# Reading the interface between a minibinder and a DUF2267 protein

The target is a DUF2267 domain-containing protein from Micromonosporaceae, and the sequence shown may cover just one domain. The site of interest is a largely helical surface with an adjoining loop.

Target sequence: MNGLLTDDERLIVGAARRLGLILSSDWPDVAAHLLAQGADGKGVSELAGLPRAASPWLVDQLVPNVLAELGIQEMPVKEAGDLVARFVGQVARVRPEGDEFAAIRFLARLAPDLDYPGGFIGDAYYASEWLDCACHGNSPERDAAIALESALRTTDPLDIDAGLLQAVTTTWF

Starting minibinder, 77 residues: DDLDPNSVLIVVKLRDGRVPRVVVPVDAERDSPEEILEKALEAIREVIEEMIEKYGSDEGIESFRILYGDASVVIRR

Modelled complex:
Amino acid sequence: MNGLLTDDERLIVGAARRLGLILSSDWPDVAAHLLAQGADGKGVSELAGLPRAASPWLVDQLVPNVLAELGIQEMPVKEAGDLVARFVGQVARVRPEGDEFAAIRFLARLAPDLDYPGGFIGDAYYASEWLDCACHGNSPERDAAIALESALRTTDPLDIDAGLLQAVTTTWF
Amino acid sequence: DDLDPNSVLIVVKLRDGRVPRVVVPVDAERDSPEEILEKALEAIREVIEEMIEKYGSDEGIESFRILYGDASVVIRR
């Protein structure tokens, strides 16, 4: 499997899986994208052969085998959160929509499940509380949220196939 | 590295980034390898025909990957 997926591709799949961000119903499509990029393995092939409506239990049995076949190491929750914070900017850049704070709002939703970490996720959580307040006109808090969203979106480009990125991040926003 | 012996999996990569899947039923006990191949090729022809009917051409198809058992073949367009 070495050399078939980029490091960034392995990391986004691993991090999104660790945080429960990939629906069981989306896994067959994720597996199909992996096969289209040349991945091999019994688990990835079986998963890609399942219908979207396949039992979540069956999917959950196959996913660990897929991760092992792809060389995707199990990671701590904190590491997965840091990676998602690194990746969210690219997802926001490829999804042109009207929400100028899309990355902030997504990361803020992760904060409770991660026990309110510091860093980008913690900053996003506090920014999102100000954004929901009726007092968010021209204020230092609004300026800080704009700067944070810009910082999230200007991270270095990731080496991830665009189709795989879309398939892995369907729940993000 | 084996699929269900009664299924051929066809992964269709489209140039717009979508990757539809076609699962082709076969009978591993009764179908010869030649019959299995013909069933897979017929499914590919049907995908091509559906693309032409819906979009006016099959140029949106980048590749097919055909998987059966531990065998895999890629056809690029």

All structures and binding changes described here are computational predictions, not experimental observations. Each variant is made from the current lead, the best design so far, and compared with it.

## The binder's sheet and N-terminal loop

The first variant, L9I+V11D+L67R, alters two residues in the binder's first strand and one in its third. The starting design cannot be placed reliably on the target, so their original contacts are unknown. The binder bearing these changes is predicted to stick to the target worse than the start. It has no reliable placement either. Putting charges at two hydrophobic strand positions may be costly, but there are no contacts to support that reading.

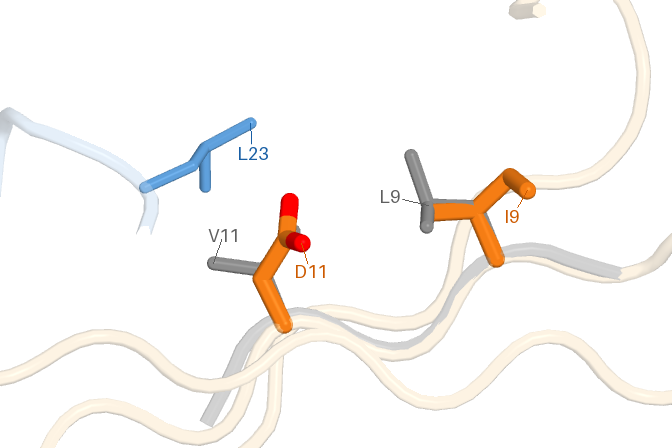
Binder changes V11D and L9I near target L23, with the old binder laid onto the new pose, old side chains gray, new ones orange and target residues blue. Here and below, any dashes link polar atoms that lie close in one sampled model; a bond that most other predictions lack is treated as absent in the text.

D1S removes an acidic side chain, its contacts likewise unknown, from the binder's N-terminus. In the prediction, this seems not to matter for binding. S1 only grazes target K42, G43 and E46, apparently too lightly to help, and the start remains the current lead.

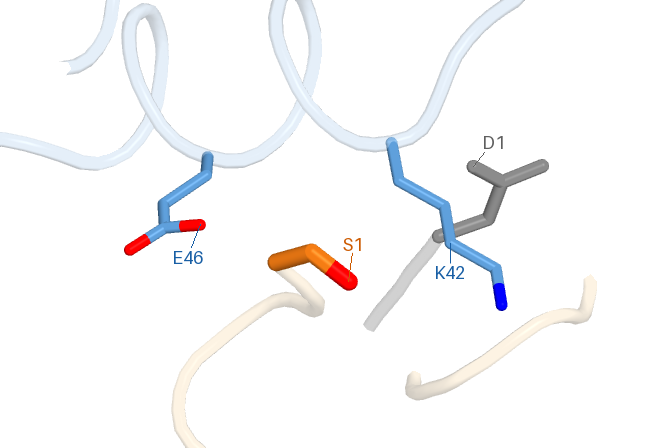
Binder change D1S beside target K42 and E46, with the old binder laid onto the new pose.

D2G removes the neighbouring aspartate, which also has no assignable partner. This variant probably binds far better, according to the model, and becomes the current lead. The binder now has a well-defined position, with the backbone of G2 hydrogen bonding to target E46. Losing a negative charge may relieve repulsion from that glutamate, and glycine's flexibility may let the backbone turn toward it.

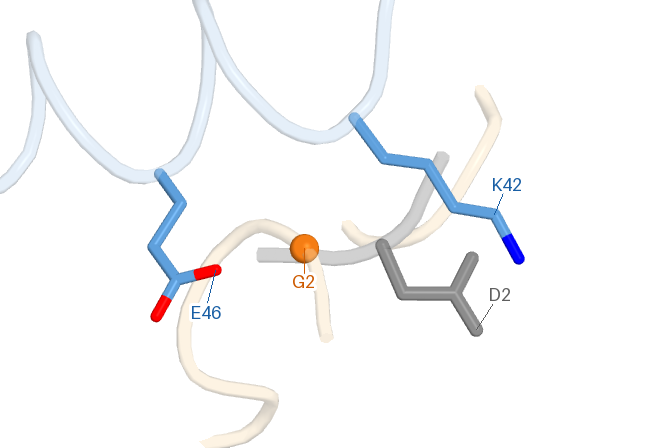
Binder change D2G beside target K42 and E46, with the old binder superimposed on the new pose.

## Strands and loops facing the target's helices

G2H+L9K+R65Y changes three contact points. Binder G2 bonds to target E46, and L9 rests against target A48 and G49. R65, in the third strand, hydrogen bonds to the backbone of target L35 and A39 and forms a salt bridge with D40. The combination yields a binder expected to grip far less firmly than the current lead. Its position on the target becomes uncertain. A charged lysine plausibly suits the small, nonpolar A48 and G49 poorly, though any of the changes could be responsible.

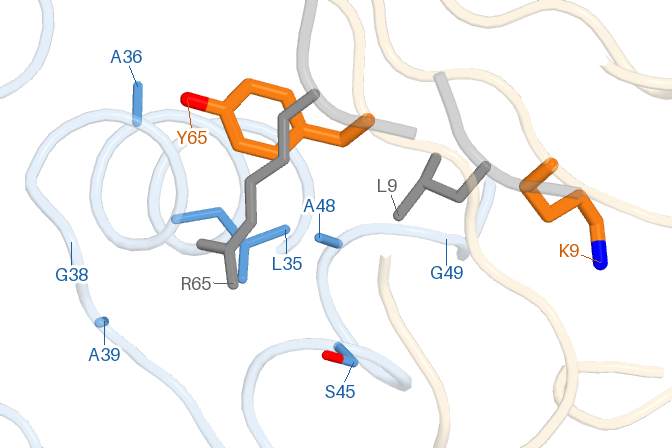
Binder changes R65Y and L9K among target L35, A36, A39, S45, A48 and G49.

V19L+R65P+L67F replaces the same arginine and enlarges two hydrophobic binder residues. V19, in a loop, sits against target A32, H33 and A36, while L67 leans on target L35. Computationally, this binder compares very unfavorably with the current lead, and no dependable complex emerges. Proline lacks the backbone NH used in strand pairing and could distort the sheet, while the larger side chains could crowd the target helix. These effects cannot be separated here.

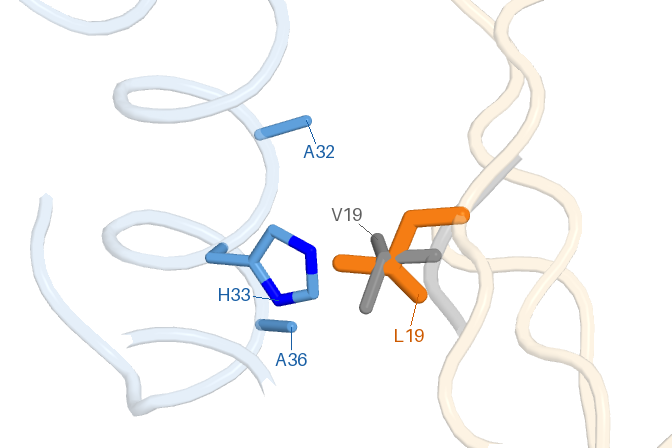
Binder change V19L against target A32, H33 and A36.

G2S+V47L+L67R alters the glycine that bonds to target E46, a valine in the binder's first helix with no lasting target contact, and the leucine on target L35. The resulting binder is predicted to stick far worse, and it cannot be docked with confidence. Serine may restrict the loop, and arginine is a poor chemical match for L35. L67R has now appeared in two unfavorable combinations, which is suggestive but does not isolate it.

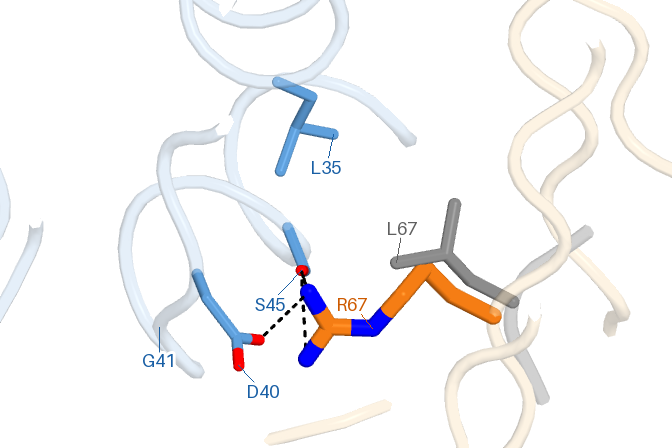
Binder change L67R near target L35, D40, G41 and S45.

R65I, on its own, replaces the arginine that pairs with target D40 and bonds to the backbone of L35 and A39. The change seems to help predicted binding and is carried forward. I65 trades those polar interactions for nonpolar contact with target A36, while binder V11 loses its contact with target L35. Exposed salt bridges often contribute little because water competes for both partners, and β-branched isoleucine favors strands, so the gain may reflect a steadier sheet.

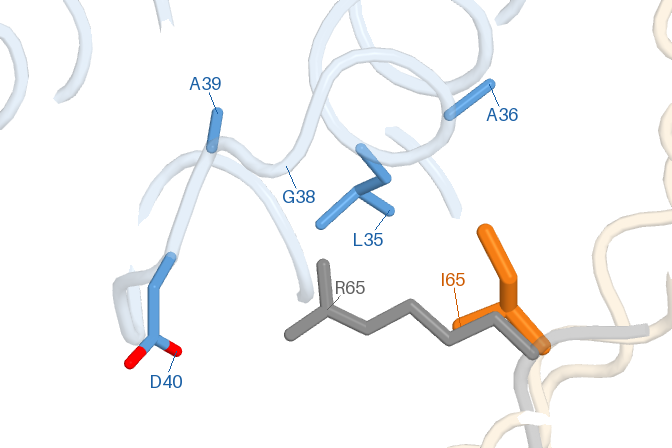
Binder change R65I beside target L35, A36, G38, A39 and D40.

## Around target E46 and the loop at P51

In D1S+S7I+V23L, the outgoing D1 brushes target E46, S7 in the first strand has no regular target partner, and V23 in the second strand lies against target G49. Together the changes yield a binder modelled to grip more firmly, and all three join D2G and R65I in the current lead. L23 keeps the G49 contact and also reaches target P51, whose ring offers a nonpolar surface. S1 still only brushes E46, and I7 makes no persistent contact. Leucine's extra reach is the most visible explanation, although V23L is not tested alone.

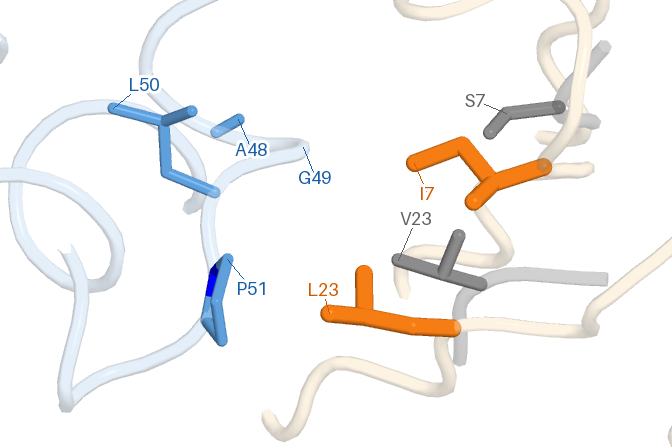
Binder changes V23L and S7I near target A48, G49, L50 and P51.

I7R puts a long, charged side chain in place of that isoleucine, which does not steadily engage the target. Computed binding is comparable to that of the current lead, so I7 stays. R7 hydrogen bonds to the backbone of target G49 and lies against P51, but binder L67 loses its contact with target L35. The gain in one place may be offset by the loss in another.

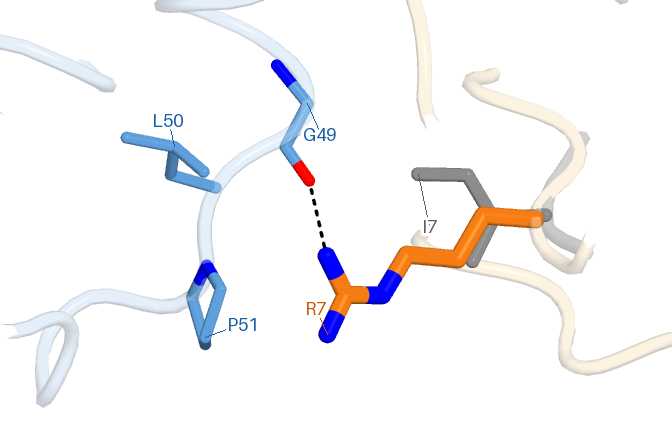
Binder change I7R beside target G49, L50 and P51.

S1K introduces a positive side chain where serine skims target E46. The binder bearing it is expected to stick about as well as the current lead, and the change is not kept. K1 also merely skims E46. A chain end is often mobile, which may explain why the opposite charges form no salt bridge.

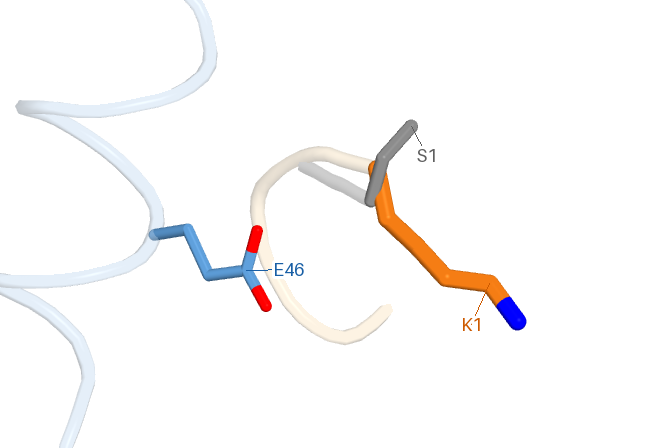
Binder change S1K near target E46.

## The binder's first and second strands

R21Q shortens and neutralizes a second-strand residue. Binder R21 lies along target P28 and A32, forms a salt bridge with D29, and hydrogen bonds to the backbone of A48 and L50. The variant probably binds far worse, by the model's estimate. Q21 keeps the A32 contact and bonds to the backbone of P28, but the links to D29, A48 and L50 disappear, and binder V11 no longer meets A32. Arginine's length, charge and multiple hydrogen bond donors appear to tie two stretches of the target together. The contrast with R65I suggests that a salt bridge alone says little about an arginine's value.

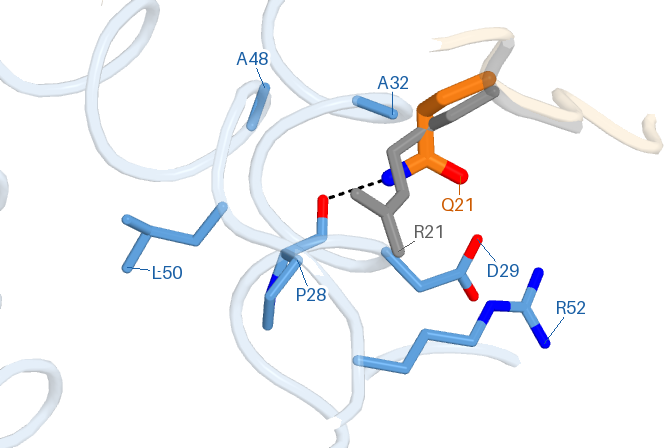
Binder change R21Q among target P28, D29, A32, A48, L50 and R52.

I7F places an aromatic ring in the first strand, where isoleucine has no consistent target contact. It yields a binder predicted to grip less firmly than the current lead. F7 finds no regular partner either, so the contacts do not explain the result.

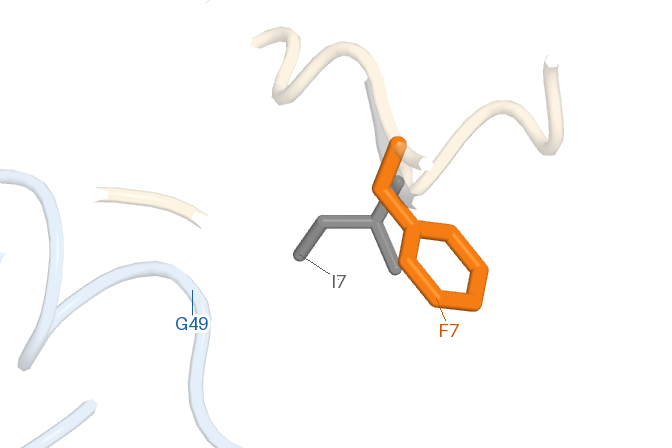
Binder change I7F near target G49.

## The binder's loops and neighbouring strands

D70L replaces a loop aspartate that lightly touches target K42. Computationally, this binder performs comparably to the current lead, which is retained. L70 settles against K42, and binder S1 gains a hydrogen bond to the same lysine. These additions may only compensate for the lost attraction between aspartate and lysine.

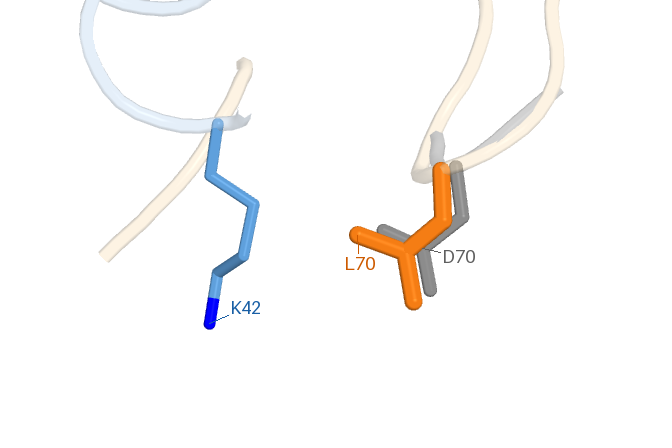
Binder change D70L beside target K42.

R18I swaps a loop arginine with no sustained target contact for a hydrophobic residue. The binder bearing it is predicted to stick about as well as the current lead, and R18 stays. I18 also remains out of contact, consistent with a position outside the interface.

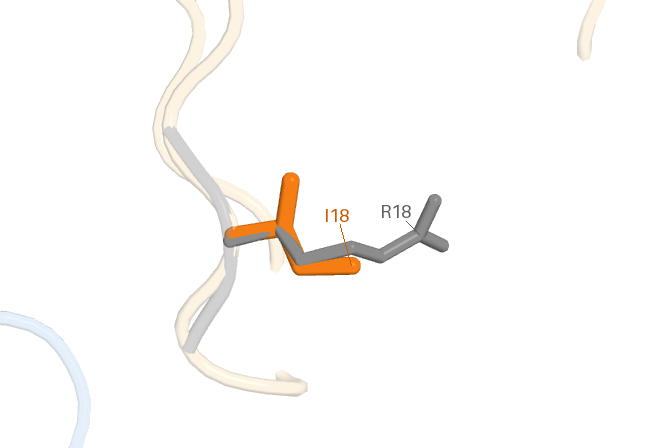
Binder change R18I, with no target residue close enough to be drawn.

L3F+V11F+R21S enlarges binder L3, which rests on target S45, and V11, which rests on target A32. It also removes the arginine spanning target D29, A48 and L50. In the model, this seems to hurt binding greatly, and the binder no longer has a trustworthy placement. Given R21Q, losing the arginine is a likely contributor, though the two bulky rings may also interfere.

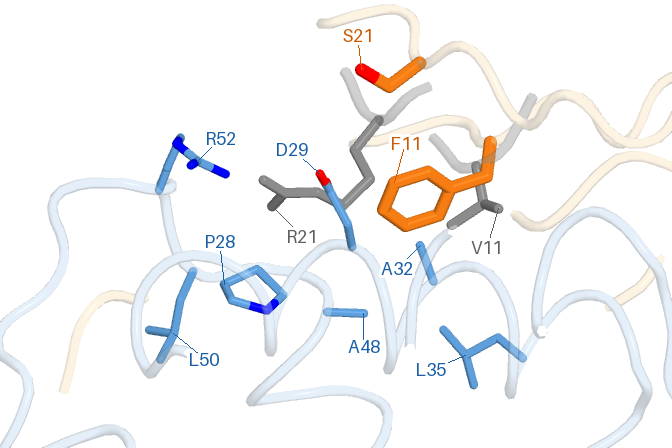
Binder changes R21S and V11F among target P28, D29, A32, L35, A48, L50 and R52.

## The whole interface

The best design overall carries D1S+D2G+S7I+V23L+R65I. It forms a confidently modelled interface and is predicted to bind far better than the start.

Final sequence: SGLDPNIVLIVVKLRDGRVPRVLVPVDAERDSPEEILEKALEAIREVIEEMIEKYGSDEGIESFIILYGDASVVIRR

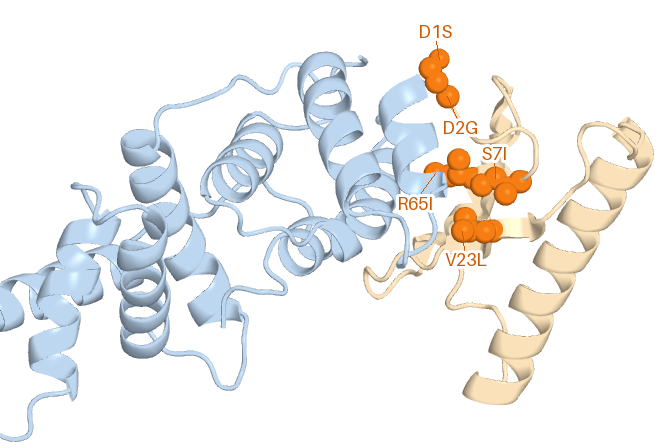
The whole final complex, with the target pale blue, the binder pale orange and side chains that differ from the start shown as orange spheres.

For this target, the predictions favor an arginine at binder position 21, pairing with target D29 while reaching the backbone of A48 and L50. They also favor glycine over aspartate at position 2, beside target E46, and isoleucine over arginine at position 65. Single changes support all three preferences, although I65 is not among the final design's steady contacts and may act indirectly.

Around these positions, the favored design uses mostly modest aliphatic side chains. Binder L3 meets target S45, L9 covers A48 and G49, and L23 spans G49 and P51. Along the other target helix, binder V11 meets A32, V19 covers A32, H33 and A36, and L67 rests on L35, while K13 adds contact with A36.

The predictions argue against shortening R21 or putting phenylalanine at position 7. On the weaker evidence of combined changes, they also discourage charges or aromatic rings at the aliphatic contact positions, and proline in the third strand. Extra contacts from binder positions 7 and 70 bring no clear predicted gain, so the priority is to preserve R21, G2 and the close nonpolar fit around them.